Student: The target is the flagellar assembly factor FliW: MIVASTRFGKLDIPQEEIYRFVEPLFGFPELLEYAVIHQESEDIFEYLQAVGEPDLTFIVVDPFTLFPEYEFDLNDVWKKRLSIDSAEDIEVKVILTVRSQSDITANLKAPIIFNTRNKNAVQIVLDNSPYSIQHSLLGGEK

The starting nanobody is: EVQLVESGGGLVQAGGSLRLSCVASGITFGFPIMAWYRQPPGNERDWVATIVGDFIKYADSVKGRFTVSRDNAKNTLYLQMNSLEPEDTATYYCWDYVAFIWGQGTLVTVSS

Modelled complex:
């Protein structure tokens, strides 16, 4: 299918590569389909492009690479809702918010869980975790 | 308004070294979220390294041979390339993840 993006132009993406969110991303209740765009598979940054909204592109990053102590348990409710059969099918990304070149944060409290096998996805909240929704990438409040 | 200009490419013998520069203009100096990519002749663009502030990750093919550094006062990102191999022959580009822009590229040719 053709996915239009203000950032990347028109992309011809196979239908089977489109992620479907089992619940909408927080703040975007009418958008359930997203394409993951990367320029190289080993790069830690990717883009999450809303299907049907060309102006909505998120910058997403592998939190385990940037923050080696980042960890959480995915509960059985979400494993069932995402139809997860194997840990090998799971990828985790967090959204970056760029407010300025000096104010860039990662939402470590609400990771996005992708099932790479069936293309189901969801953003979850880590209710009992110490993680911040606005974790600064600039070394905090220095 | 943001522009990236790479320089420092050239012809070098295998085993040699080069330092590439990527000069950024039109941005307020701050926190780099940038990458080096390369495109070998007739091939797709390959990821080389990513910098997020002080965090740097390298592709396995260049790890231990290439080093990314920066000079914040000059708005410049560097790629130090040591122990060059003919397979490193490519046009090297810098990429700004936030501005969504590529530089024009600088050609590196490694002869055997």

All structures and outcomes here come from computation, not from laboratory measurement.

The first mutant changes the binder's F to I at position 31, K to L at 57 and Y to S at 97. What happens?

Tutor: On the target, the original residues touch L137 and L138 (from position 31), I44 (from 57), and D43, F45 and Y47 (from 97). The modelled interaction is about unchanged, so the starting design remains the running best. Serine loses target D43 and F45 and isoleucine makes little contact, but gains, including leucine against target T65, may compensate.

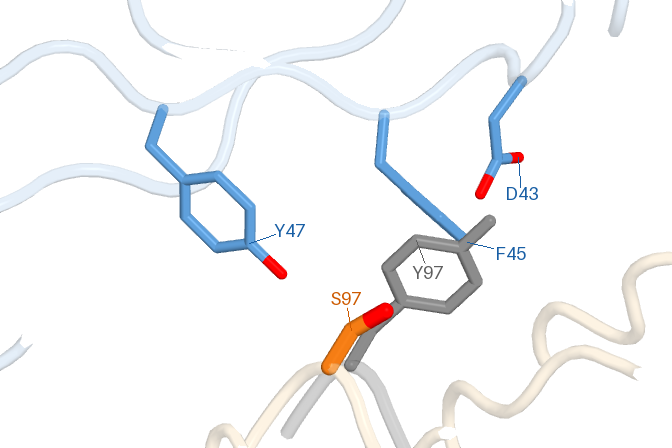
Y to S at position 97 near target D43, F45 and Y47, with the old side chain gray, the new orange and target residues blue. These views use one predicted model apiece and draw its polar contacts as dashes; the text follows the consensus of the predictions, so the two can differ.

Student: What about F to M at position 31, I to F at 33 and F to Y at 55?

Tutor: Binder F31 starts against target L137 and L138, I33 against target F45 and I104, and F55 against target I44, T65 and L66. This mutant far outperforms the start in silico and becomes the running best. The new phenylalanine reaches target F45, I59, L96 and V98, the tyrosine meets target L66, F67 and L137, and methionine hardly touches anything. Better aromatic coverage of this hydrophobic surface probably helps, though no single mutation can be credited.

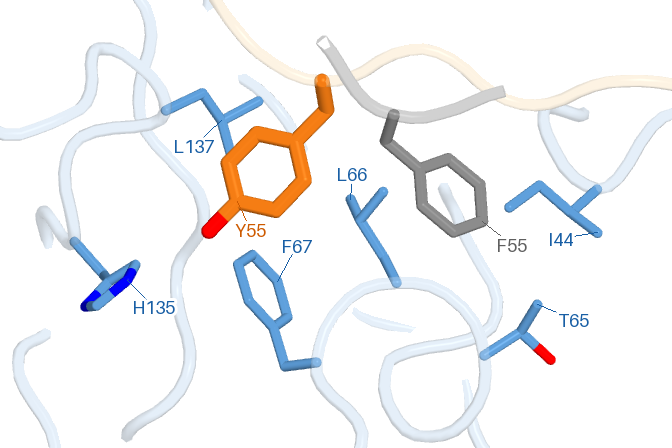
F to Y at position 55, with target I44, T65, L66, F67 and L137.

Student: And G to F at position 53?

Tutor: The glycine just grazes target I104, L137 and L138. With phenylalanine, the modelled interaction gets much weaker, and no reliable binding arrangement emerges. There may be no room for a ring, or the loop may need glycine's backbone freedom.

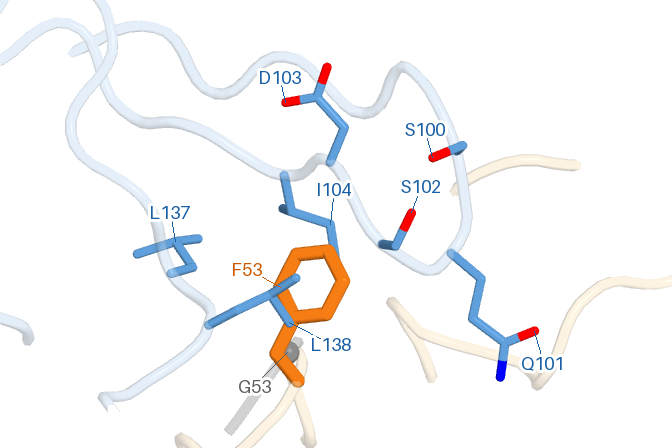
G to F at position 53, overlaid on the earlier pose near target I104, L137 and L138.

Student: Suppose V to Y at position 52, G to W at 53 and Y to F at 55 come together.

Tutor: Next to that glycine, binder V52 rests on target F45 and L137, and Y55 on target L66, F67 and L137. The mutant underperforms badly in silico and cannot be placed with confidence. Crowding from two enlarged neighbours is a plausible cause.

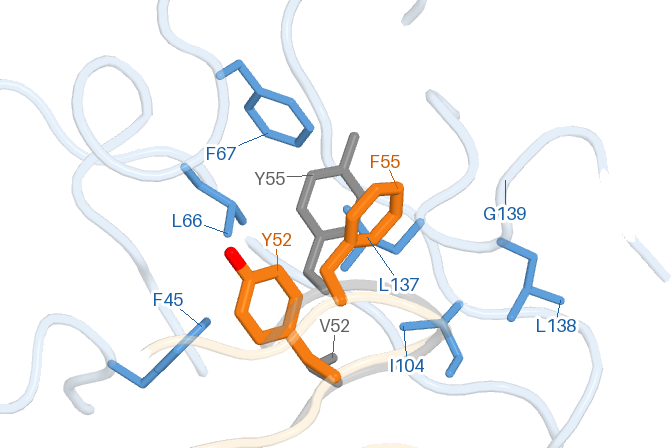
V to Y at position 52 and Y to F at 55, overlaid on the earlier pose near target F45, L66 and L137.

Student: How about Y to F at position 55, Y to M at 97 and V to D at 98?

Tutor: Binder Y55 has the contacts just described, Y97 hydrogen-bonds to target D43 and leans on target F45, and V98 touches the target's own V98. The modelled interaction gets weaker. The binder docks differently, with positions 55 and 97 against target F28 and the aspartate forming a salt bridge with target R99. A charge may be unwelcome at the original hydrophobic contact.

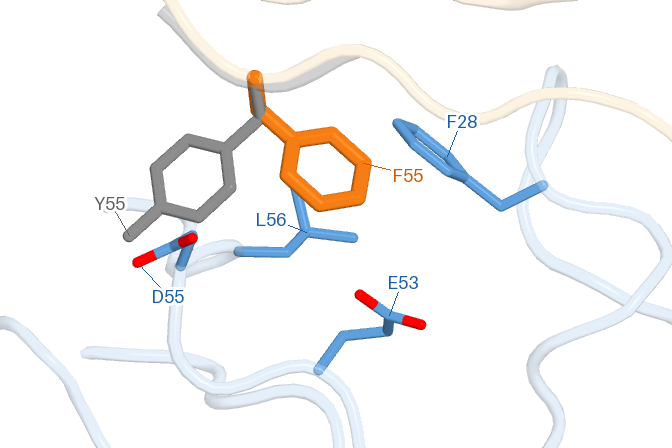
Y to F at position 55 near target F28, E53, D55 and L56, with the earlier binder overlaid on the mutant's pose.

Student: What follows from F to G at position 29, Y to A at 55 and V to I at 98?

Tutor: Binder F29 lies against target S100, Y55 on the patch around target L66, and V98 on target V98. This one underperforms in silico. Isoleucine keeps its contact, but glycine only brushes target Q101, and alanine target L66. Losing the packing of two rings is the likely cost.

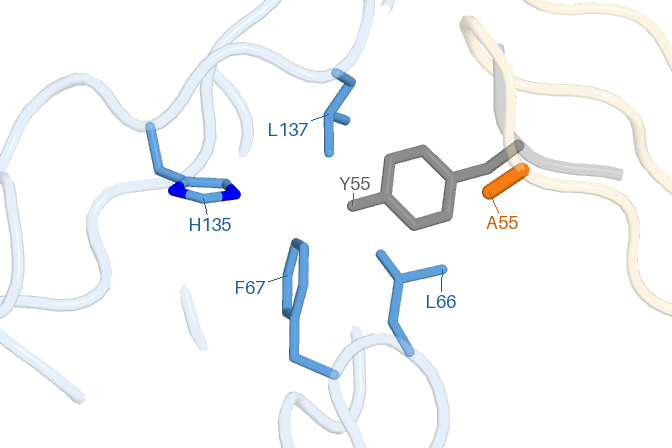
Y to A at position 55, with target L66, F67 and L137.

Student: And K to F at position 57 alone?

Tutor: The lysine hydrogen-bonds to the backbone of target T65 and touches target L66. Replacing it makes the modelled interaction stronger, and this mutant becomes the running best. Phenylalanine settles against target I44, F45 and L66, a nonpolar cluster that presumably suits a ring better than a charged chain.

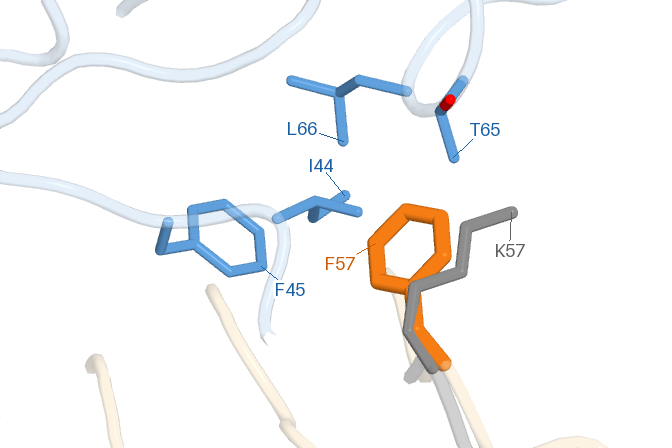
K to F at position 57, with target I44, F45, T65 and L66.

Student: What of F to Q at position 33, Y to L at 55 and F to I at 100?

Tutor: These rings cover three target patches: F45, I59 and L96; L66, F67 and L137; and R7, F8 and Y47. The modelled interaction gets far weaker, leaving no trustworthy structure. Polar glutamine facing a hydrophobic patch is one suspect, but three rings disappear at once.

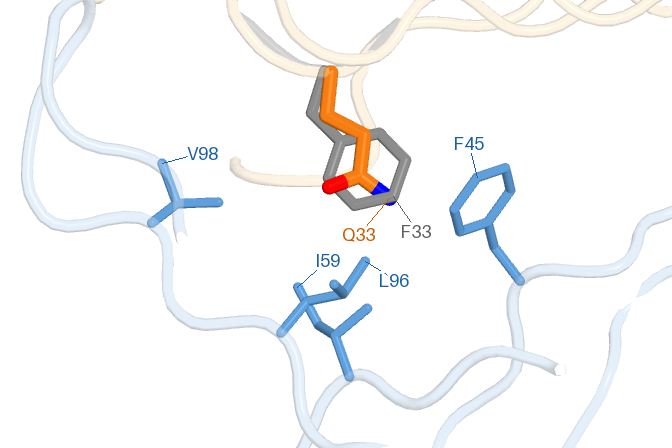
F to Q at position 33, overlaid on the earlier pose near target F45, I59 and L96.

Student: How do F to V at position 29, Y to R at 55 and V to P at 98 fare?

Tutor: Binder F29 now touches target R99, while Y55 and V98 keep their partners. In silico, the mutant underperforms by a wide margin. Yet valine gains a backbone hydrogen bond with target Q101, arginine contacts target L66 and F67, and proline still meets target V98. Position 55 does lose target L137, but the contacts do not explain so large a drop.

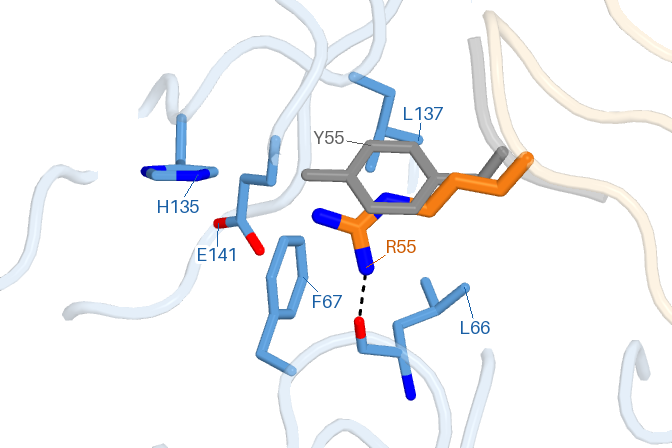
Y to R at position 55, with target L66, F67 and L137.

Student: What does F to V at position 100 do?

Tutor: The phenylalanine sits against target R7, F8 and Y47. The modelled interaction holds about steady, and the running best stays. Valine reaches the same three residues, suggesting that a smaller hydrophobic side chain suffices.

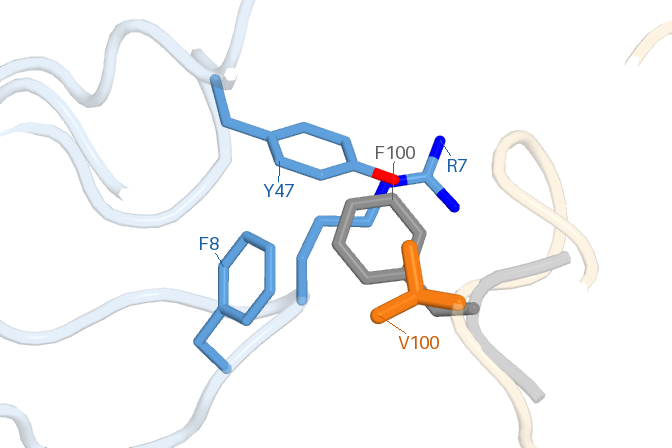
F to V at position 100, with target R7, F8 and Y47.

Student: And G to D at position 30?

Tutor: The glycine scarcely reaches target Q101. This mutant roughly ties the running best in silico and is not kept. Aspartate lies against that glutamine and hydrogen-bonds to its backbone, but the cost of stripping water from a charge may cancel the gain.

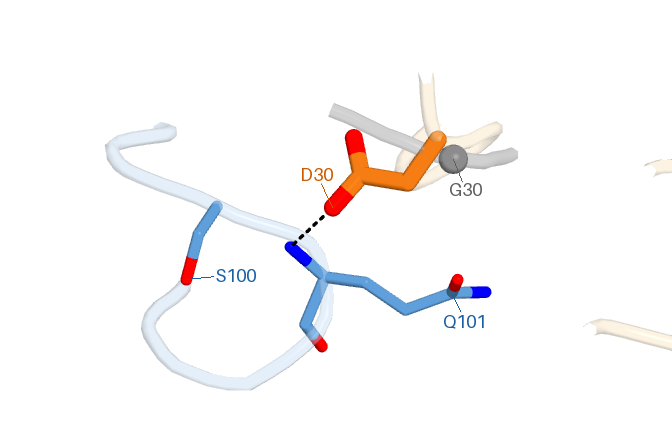
G to D at position 30, with target S100 and Q101.

Student: What about G to K at position 53, D to E at 54 and F to A at 57?

Tutor: Binder G53 skims target I104, D54 hydrogen-bonds to the target backbone at L137 and G139, and F57 covers target I44, F45 and L66. The modelled interaction becomes much weaker, with no dependable placement. Both removing the ring and replacing the glycine could contribute, given the single mutations at those positions.

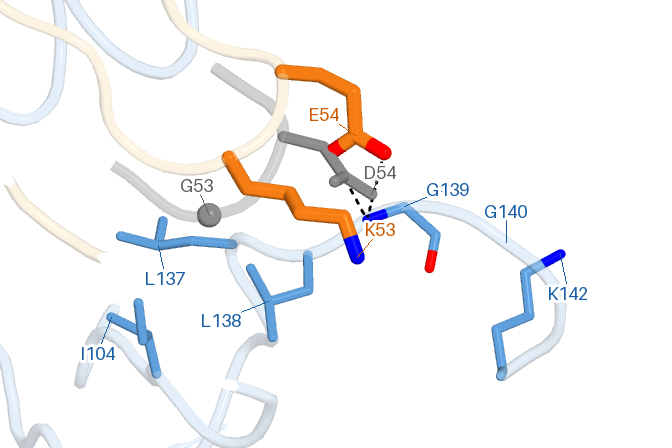
G to K at position 53 and D to E at 54, with target I104, L137, L138 and G139.

Student: Then F to Y at position 29, G to Q at 30 and I to T at 56?

Tutor: Binder F29 touches target R99, G30 grazes target Q101, and I56 has no consistent partner. The mutant outperforms the running best in silico and replaces it. The new glutamine rests on target Q101 and hydrogen-bonds to its backbone, and binder N72 also bonds to that residue. Positions 29 and 56 make no stable target contact. An uncharged partner for target Q101 may help, but aspartate makes similar contacts without benefit, so the other mutations may matter too.

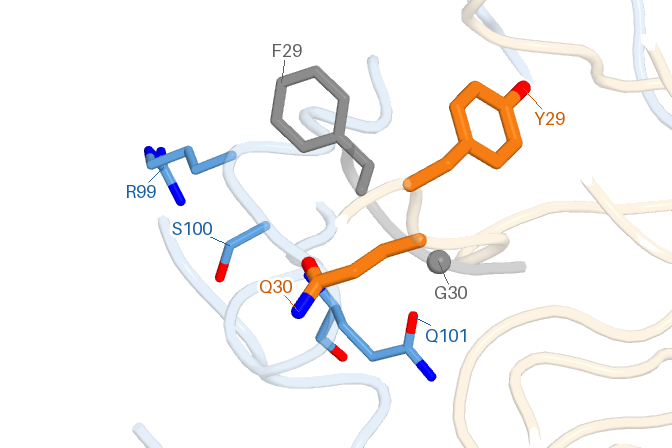
G to Q at position 30 and F to Y at 29, with target R99, S100 and Q101.

Student: What happens with P to A at position 32, F to D at 33 and D to V at 54?

Tutor: On the target, the proline contacts V98 and I104, the phenylalanine F45, I59 and L96, and the aspartate L137 through G139. The mutant heavily underperforms in silico, and its position on the target is uncertain. Putting a charge against the hydrophobic patch is probably costly, though that mutation is not isolated.

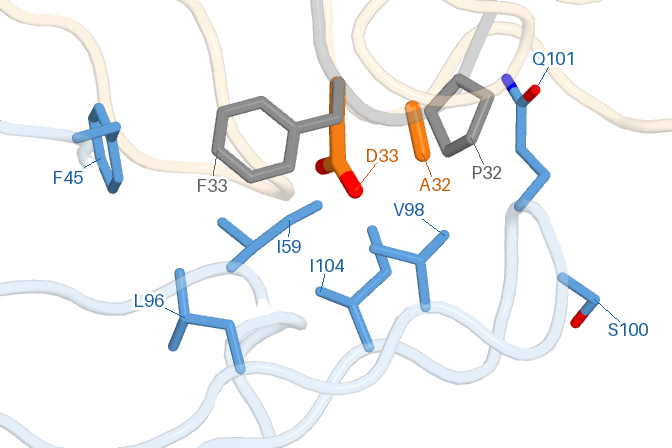
F to D at position 33 and P to A at 32, overlaid on the earlier pose near target F45, I59, L96 and V98.

Student: And F to I at position 33, F to K at 57 and Y to F at 97?

Tutor: All three old rings touch target F45, and the tyrosine also hydrogen-bonds to target D43. Here the modelled interaction gets far weaker, and no convincing complex forms. Two mutations undo earlier changes and the third removes a hydroxyl, so lost packing and hydrogen bonding may add up.

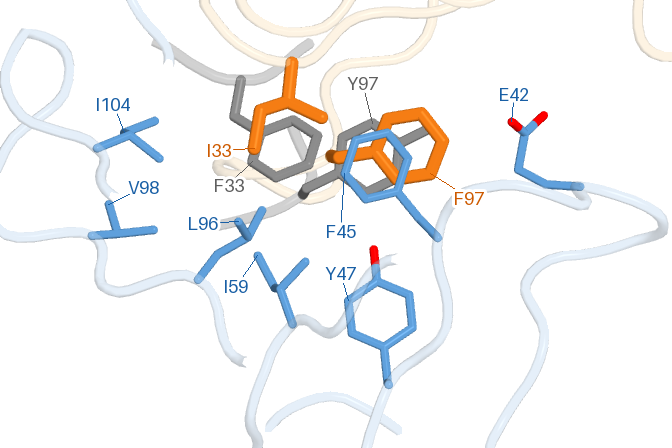
Y to F at position 97 and F to I at 33, with target F45, Y47, I59 and L96.

Student: How about D to Q at position 54, Y to V at 55 and F to S at 100?

Tutor: Binder D54 runs along target L137 through G139, Y55 covers target L66, F67 and L137, and F100 meets target R7, F8 and Y47. The mutant underperforms in silico. Glutamine and valine make only glancing contact, which likely outweighs serine's hydrogen bond to target R7 and binder W95's new packing against target F8 and Y47.

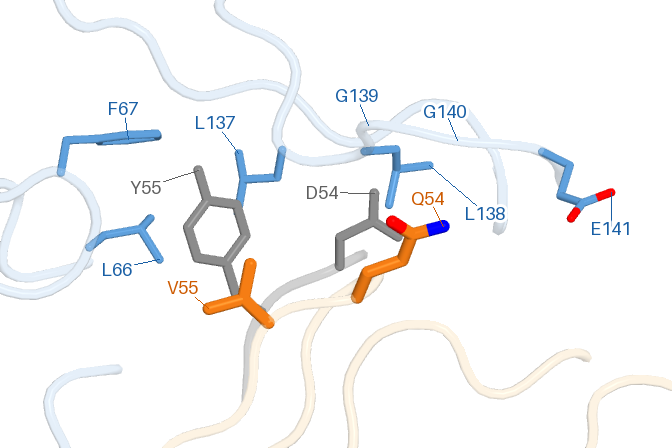
D to Q at position 54 and Y to V at 55, with target L66, F67 and L137 through G139.

Student: Which design is best overall?

Tutor: The one carrying Y29, Q30, M31, F33, Y55, T56 and F57. It far outperforms the start in silico, with a confidently predicted interface.

Its sequence is: EVQLVESGGGLVQAGGSLRLSCVASGITYQMPFMAWYRQPPGNERDWVATIVGDYTFYADSVKGRFTVSRDNAKNTLYLQMNSLEPEDTATYYCWDYVAFIWGQGTLVTVSS

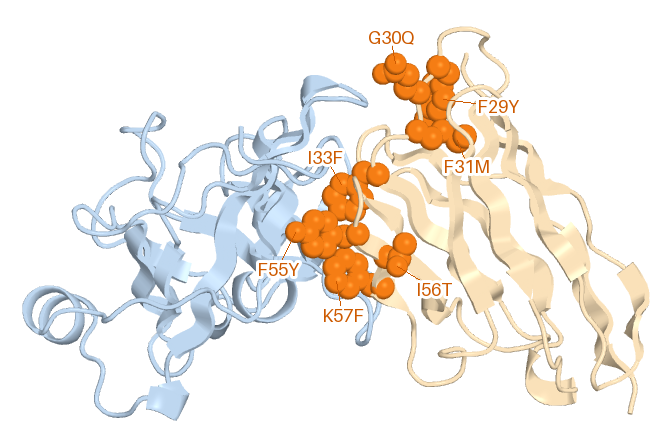
The final complex, with the target pale blue, the binder pale orange and side chains that differ from the start as orange spheres.

Student: What does this target want from a binder?

Tutor: The predictions favor aromatic coverage of its hydrophobic surface: binder F33 on target F45, I59 and L96, binder Y55 on target L66, F67 and L137, and binder F57 on target I44, F45 and L66. Only the benefit of F57 is shown in isolation.

Around these, the favored design has hydrogen bonds from binder Y37 and Y97 to target D43, from binder D54 to the target backbone at L137 and G139, and from binder Q30 and N72 to target Q101. Binder position 98 stays nonpolar, and 100 accepts phenylalanine or valine.

The predictions also favor keeping glycine at binder position 53 and, judging from combined mutations, avoiding polar residues at 33, small side chains at 55 and a charge at 98.